A nanobody against a Pseudomonas PAAR domain protein

The target, a zinc-binding Pro-Ala-Ala-Arg (PAAR) domain protein involved in type VI secretion, had this sequence: MTYVVREGDSTTTGGVVLSASGSHMWEDRRLARMGDPVWCELCAQVGFIAQGNPTFIDELVAVATHGQAVRCGCADGTHHLIASQDQLQADMEATIDIPKDMAEKARKRAKHMTRARRKSHEPLA

The starting nanobody, numbered sequentially along its chain, was: EVQLVESGGGLVQAGGSLRLSCVASGIILEDYEIAWYRQPPGNERDWVATIVGDVTFYADSVKGRFTVSRDNAKNTLYLQMNSLEPEDTATYYCWDNDNKIWGQGTLVTVSS

Structure prediction before any mutation:
């Protein structure tokens, strides 16, 4: 599925997209992109969107689509995004990954975004 | 050197309330992912709550009863525990998930 993921969308571990960096909104929620922070309910940690769809690029960063992976404290393959809308789509199914050697930098950026979130959003859950 | 020091534990009757404190040194709590965990006697540590910036998360078992807050001027994290039950009896720990540092713990005993 190529449905675009947005800020506030749920995940397969009971988590949520905490903040989204996209330059556009769809139905009042900002588009999520690679590296954006995600809460993981299963391991109780802030993770990040580890994949994006390269057929939808927003200001040089791939937008995240349904089923793409989140990296958190759980084993690889455990945590995936769930899109809440079925209208805005990427052109085709395609996936790129944040390289493992960039994961530490991506995690630090995601935590920084989470701290900054407080000024623009309602409390989650 | 990063240090976390918990305090405020004690004996309380079921239905009562207690507020725990976690004082940090060597870090500014506002900038880090900080959590409360608890270890019931003879059991593993269980996650209780997490705060990142001003965003908070709670385990299902404590939602609606426990509240995390932070006093930035005192660099102190709080856990307000209301409607306490005997199952809440545990040693409570503050955890810095960024630096991987535990506090020493503070014991909470809830009597019926």
């Amino acid at each position: 599925m190529t449905y675009v993921v947005r800020e506030g969308d749920s995940t397969t571990t009971g988590g949520v997209v905490l903040s989204a960096s996209g330059s556009h909104m769809w139905e009042d929620r900002r588009l999520a992109r690679m590296g954006d922070p995600v809460w993981c309910e299963l391991c109780a940690q802030v993770g990040f969107i580890a994949q994006g769809n390269p057929t939808f690029i927003d200001e040089l960063v791939a937008v995240a689509t349904h089923g793409q992976a989140v990296r958190c404290g759980c084993a690889d393959g455990t945590h995936h995004l769930i899109a809440s809308q079925d209208q805005l789509q990427a052109d085709m199914e395609a996936t790129i990954d944040i390289p493992k050697d960039m994961a530490e930098k991506a995690r630090k950026r995601a935590k920084h975004m989470t701290r900054a979130r407080r000024k623009s959003h309602e409390p989650l859950a | 050197e990063v240090q976390l020091v918990e305090s405020g534990g004690g004996l309380v009757q079921a239905g009562g309330s207690l507020r725990l404190s976690c004082v940090a040194s060597g870090i500014i709590l506002e900038d880090y992912e900080i959590a409360w965990y608890r270890q019931p006697p003879g059991n593993e540590r269980d996650w209780v709550a997490t705060i990142v910036g001003d965003v908070t998360f709670y385990a299902d078992s404590v939602k609606g009863r426990f509240t995390v807050s932070r006093d930035n001027a005192k660099n102190t994290l709080y856990l307000q525990m209301n409607s306490l039950e005997p199952e809440d009896t545990a040693t409570y720990y503050c955890w810095d998930n960024d630096n991987k540092i535990w506090g020493q713990g503070t014991l909470v005993t809830v009597s019926s």

The site combined the target's strand residues Trp39, Ala44 and Val46 and loop residue Leu18 with a basic stretch running from helical Lys111 through Thr114 and Arg115 to Arg118. The binder's Trp47, Thr50 and Phe57 gathered around target Trp39, while its Glu33 and Asp98 formed salt bridges with target Lys111. All structures and binding effects here were computed, not observed in an experiment.

Trial 1 assessed V55S+N97L, and the variant was predicted to bind far less strongly than the starting design. Binder Val55, in CDR2, had only grazed target Thr114 and Arg117, and Asn97, in CDR3, had grazed target Gln45 and Lys111. No reliable pose emerged, and such light contacts did not explain the loss.

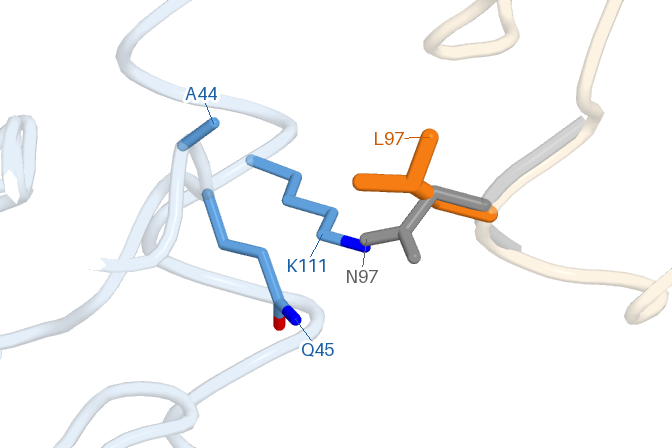
N97L laid onto the earlier pose, with the old side chain gray, the new one orange and target Ala44, Gln45 and Lys111 blue. Here and below, any dashes link polar atoms that lie close in one sampled model; the text counts only contacts that most of the models share.

In trial 2, Y32D+T56V was a stronger predicted binder. In CDR1, Tyr32 had brushed target Arg115, whereas Asp32 brushed Lys111; in CDR2, Thr56 had no steady partner and Val56 just reached target Pro123. The clearer changes lay elsewhere. Binder Asp31 gained a backbone hydrogen bond to target Lys111, Thr50 a hydrogen bond to the target Ala44 backbone, and Asp98 a salt bridge with target Arg107, although Glu33 lost its bridge to Lys111. Extra negative charge may have suited this basic surface, but neither substitution was tested alone. The pair became the current lead.

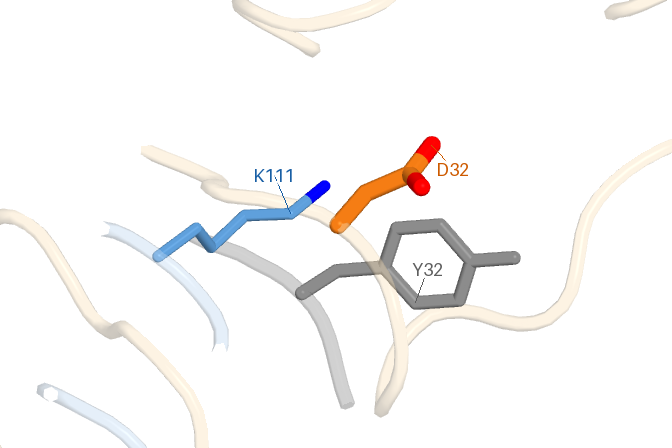
Y32D beside target Lys111.

Trial 3's D32N+V55P variant seemed, in the model, a much weaker binder than the current lead. It could not be placed with confidence. Asparagine removed a negative charge near target Lys111, and proline constrained the backbone where Val55 had skimmed target Thr114; either could have been responsible.

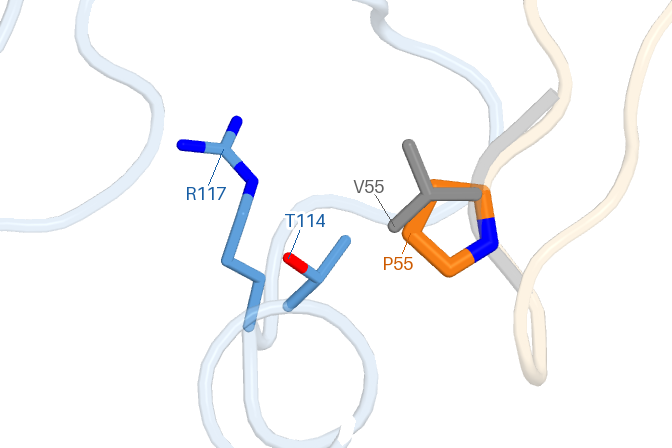
V55P laid onto the earlier pose, near target Thr114 and Arg117.

In trial 4, G53M+F57Y pushed predicted binding downward. Binder Gly53 had scarcely met target Arg115, whereas methionine lay against Lys111, His112 and Arg115. Phe57 had rested on target Leu18, Trp39 and Val46, and tyrosine kept only the first two. Binder Val52 meanwhile traded target Thr114 for Val46. The added hydroxyl may have suited that hydrophobic patch poorly, or the methionine may have crowded the helix.

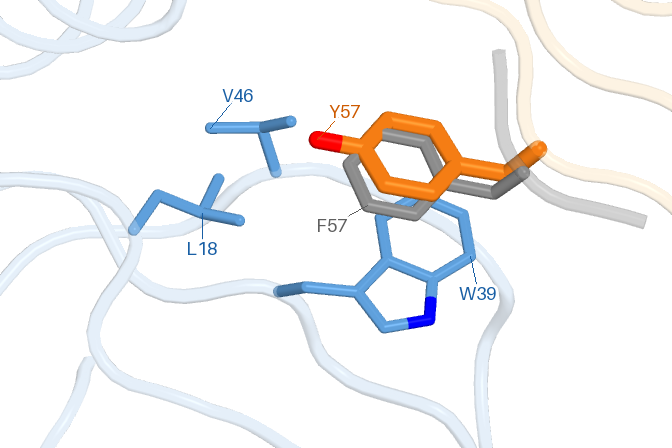
F57Y with target Leu18, Trp39 and Val46.

Incorporating D32L+N97D in trial 5 was predicted to reduce affinity sharply, and left no dependable pose. Leucine removed the binder's carboxylate near target Lys111, while aspartate replaced Asn97, which in the current lead hydrogen-bonded to target Gln45. Both changes could have upset the polar contacts here, and their effects could not be separated.

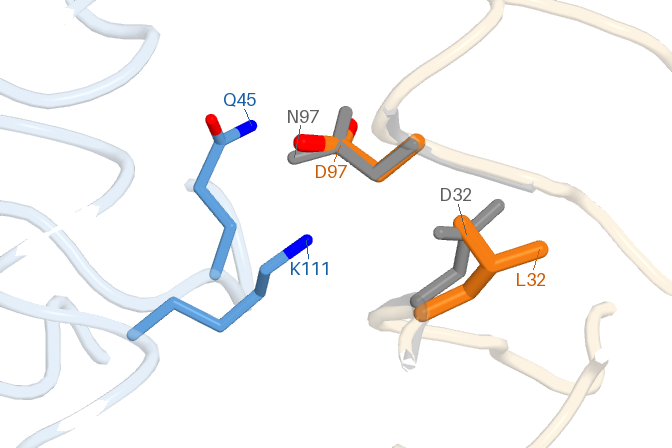
N97D and D32L laid onto the earlier pose, with target Gln45 and Lys111.

In trial 6, the D31P+D98Y form performed far worse than the current lead in the prediction. Binder Asp31 had made a backbone hydrogen bond to target Lys111 and a salt bridge with Arg115, and Asp98 had bridged target Arg107 and Lys111. The variant had no trustworthy pose, plausibly because it removed two acidic anchors from a basic surface at once.

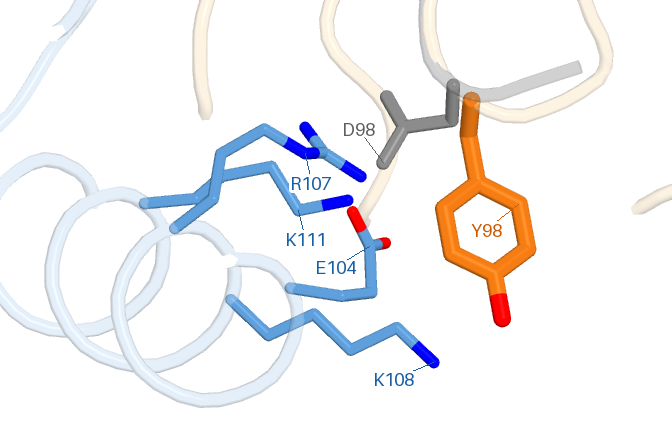
D98Y laid onto the earlier pose, among target Glu104, Arg107, Lys108 and Lys111.

Trial 7 assessed E33M+F57L, which was predicted to bind much less strongly. Binder Glu33 had leaned on target Gln45 and hydrogen-bonded to the Val46 backbone, a role methionine is poorly equipped for. Leucine also took away the aromatic ring that had covered target Leu18, Trp39 and Val46. The modelled complex was too uncertain to show which mattered more.

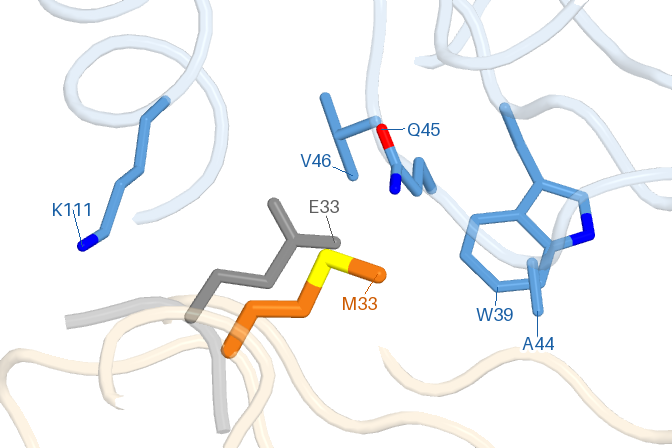
E33M with target Trp39, Ala44, Gln45, Val46 and Lys111.

In trial 8, E33D alone was a far weaker predicted binder, again without a settled pose. Aspartate kept the charge but was one methylene shorter. The likely reading is that binder position 33 needed enough reach to hydrogen-bond to the target Val46 backbone, and that charge could not make up for it.

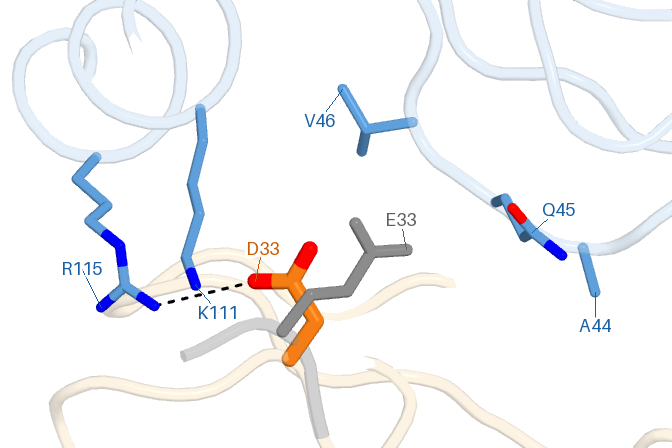
E33D with target Ala44, Gln45, Val46, Lys111 and Arg115.

Trial 9's V56W+F57A variant looked much weaker in the model and found no convincing pose. Tryptophan added bulk where binder Val56 had only skimmed target Pro123, and alanine stripped away the ring lying on target Leu18, Trp39 and Val46. Losing that hydrophobic cover was a plausible cause, though the tryptophan may have contributed.

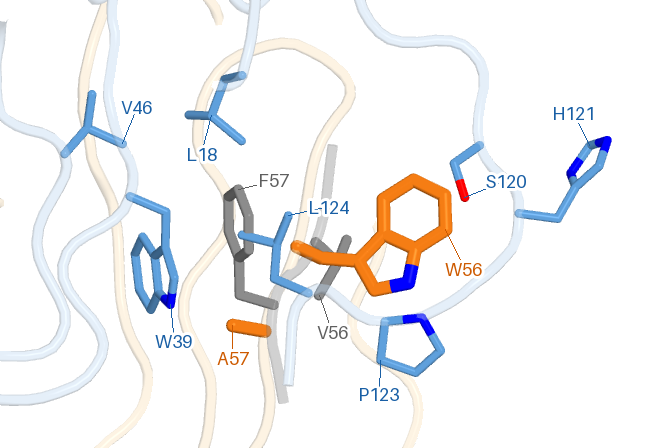
F57A and V56W with target Leu18, Trp39, Val46, Ser120, His121, Pro123 and Leu124.

In trial 10, D54F sent predicted binding steeply downward. Binder Asp54 had paired with target Arg118 in the starting design but had no steady partner in the current lead, and the variant could not be positioned reliably. The contacts did not account for this; the aspartate may have supported the CDR2 turn or the overall charge match.

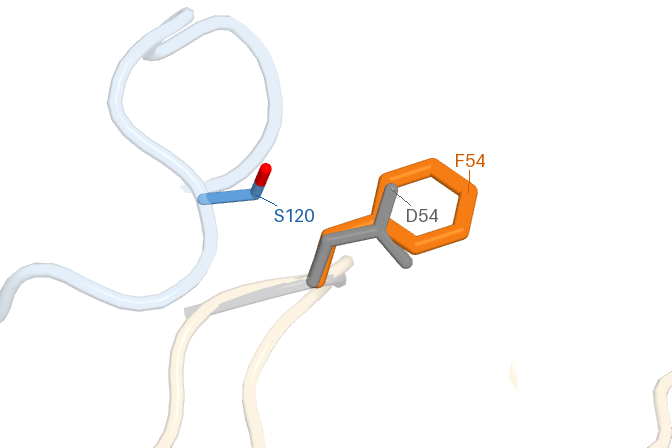
D54F laid onto the earlier pose, near target Ser120.

Incorporating L29V+E33Q in trial 11 was expected to boost affinity. Binder position 29, in CDR1, made no lasting target contact with either side chain. Gln33 kept the hydrogen bond to the target Val46 backbone and packed against Val46 and Lys111 in place of Gln45, while binder Val52 also gained contact with Val46. Glutamine has glutamate's reach without its charge, which may be easier to bury beside a valine. That fitted the aspartate and methionine results, although a contribution from L29V could not be excluded. Both substitutions entered the current lead.

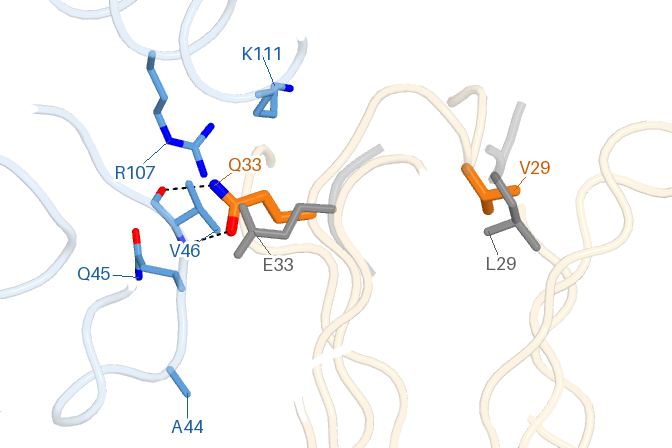
E33Q and L29V with target Ala44, Gln45, Val46, Arg107 and Lys111.

In trial 12, the V52D form was computed to perform far worse than the current lead. Binder Val52 had nestled against target Val46, Lys111 and Thr114, whereas aspartate kept only Val46; binder Gln33 picked up contact with target Gln45. Despite the nearby lysine, this spot apparently called for nonpolar packing, and a partly buried carboxylate would be costly.

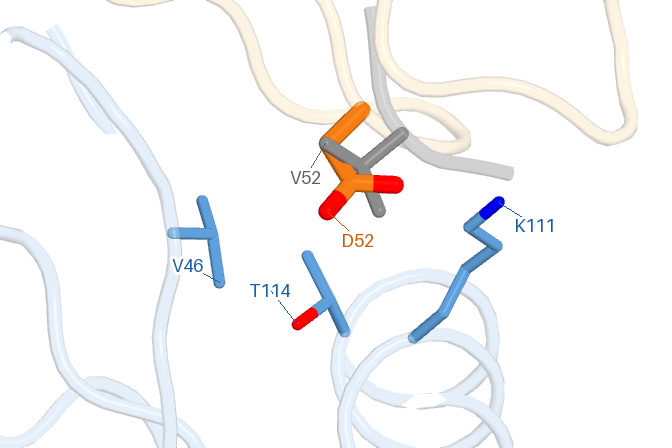
V52D with target Val46, Lys111 and Thr114.

Trial 13 assessed D54F on the updated lead, and it was predicted to bind less strongly. Where Asp54 had no steady contact, phenylalanine lay against target Arg118. The pose shifted, and binder Asp32 gained a salt bridge with target Lys111. These added contacts did not explain the decline, but the substitution had now been unfavorable in two backgrounds.

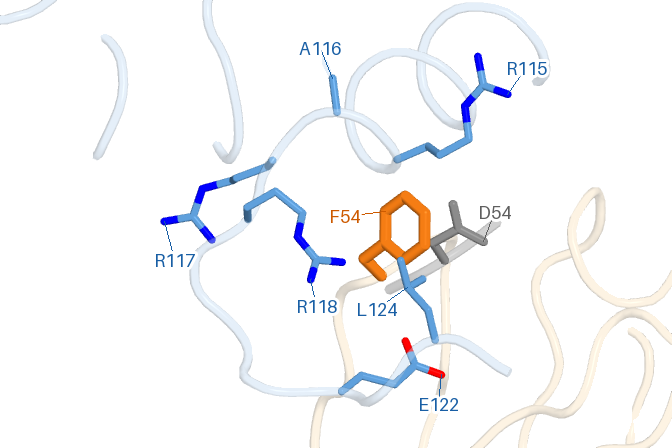
D54F with target Arg115, Ala116, Arg117, Arg118, Glu122 and Leu124.

In trial 14, G53N was a stronger predicted binder. Binder Gly53 had made no steady contact in the current lead, whereas asparagine hydrogen-bonded to the backbone of target His112 and Thr114. Binder Asn97 also switched its hydrogen bond from target Gln45 to Arg107. A short amide probably satisfied exposed backbone groups where the target helix gave way to a loop, something the earlier methionine could not offer. G53N was carried into the current lead.

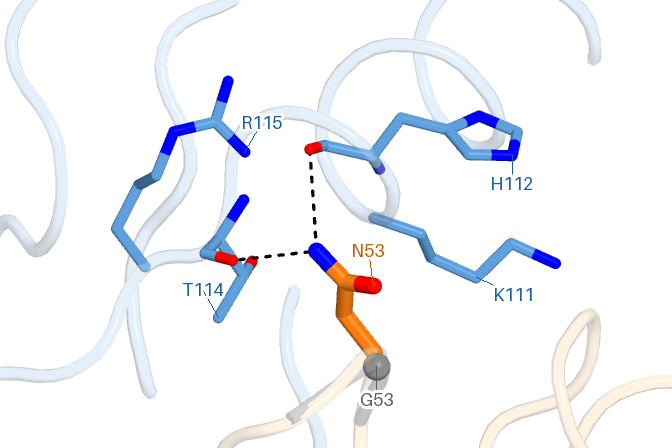
G53N with target Lys111, His112, Thr114 and Arg115.

Trial 15's Y58F variant seemed no different as a binder in the model. Neither tyrosine nor phenylalanine at this CDR2 position held a contact with the target, so the hydroxyl presumably mattered little. The current lead kept Tyr58.

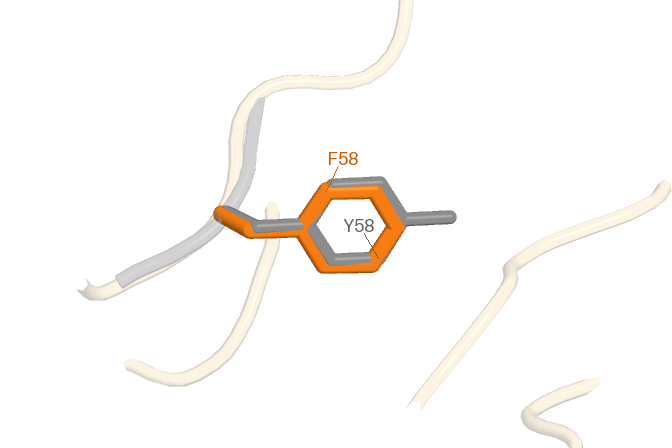
Y58F, with no target residue close enough to be drawn.

In trial 16, V52I+F57Y drove predicted binding far down, and no credible pose remained. Binder Val52 had fitted against target Val46, Lys111 and Thr114, and Phe57 against Leu18, Trp39, Val46 and His121. An extra methyl and an extra hydroxyl may together have overfilled the space around target Val46, but neither was isolated.

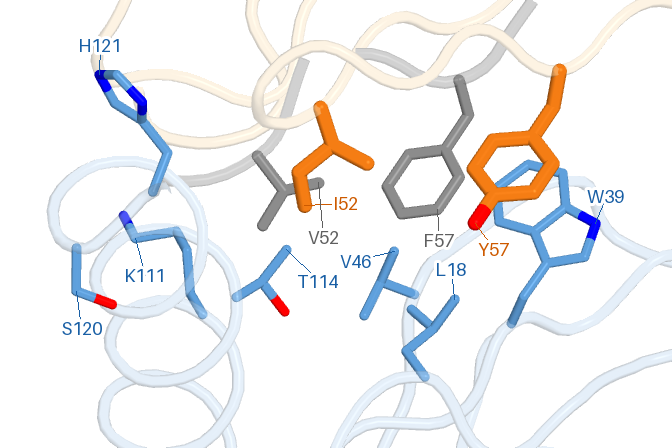
F57Y and V52I with target Leu18, Trp39, Val46, Lys111, Thr114, Ser120 and His121.

The best design was therefore the lead from trial 14, carrying L29V+Y32D+E33Q+G53N+T56V. It had a confidently modelled interface and was predicted to bind far better than the starting nanobody. Its sequence was: EVQLVESGGGLVQAGGSLRLSCVASGIIVEDDQIAWYRQPPGNERDWVATIVNDVVFYADSVKGRFTVSRDNAKNTLYLQMNSLEPEDTATYYCWDNDNKIWGQGTLVTVSS

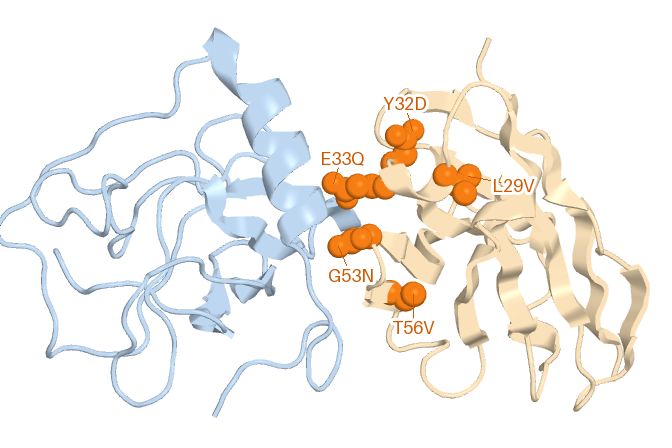
The whole final complex, with the target pale blue, the binder pale orange and side chains that differ from the start as orange spheres.

The predictions favored a binder that covered the target's hydrophobic patch closely. Binder Trp47, Thr50 and Phe57 surrounded target Trp39, with Phe57 extending to Leu18, Val46 and His121. Small nonpolar Val52 sat among target Val46, Lys111 and Thr114, and Val55 rested on Thr114 and Arg115. They also favored polar side chains of the right length for the target's backbone: Gln33 for Val46, Thr50 for Ala44, and Asn53 for His112 and Thr114. Along the basic helix, binder Asp98 paired with target Arg107 and Lys111, supported by hydrogen bonds from Asn97 and the Asp31 backbone.

The clearest things to avoid, as predicted from single substitutions, were shortening binder position 33 to aspartate, putting an acid at 52, and replacing Asp54 with phenylalanine. Every variant that altered Asp31, Asp32, Val55, Phe57, Asn97 or Asp98 also fared worse, but always with a second substitution, so the case for keeping each of those was less certain.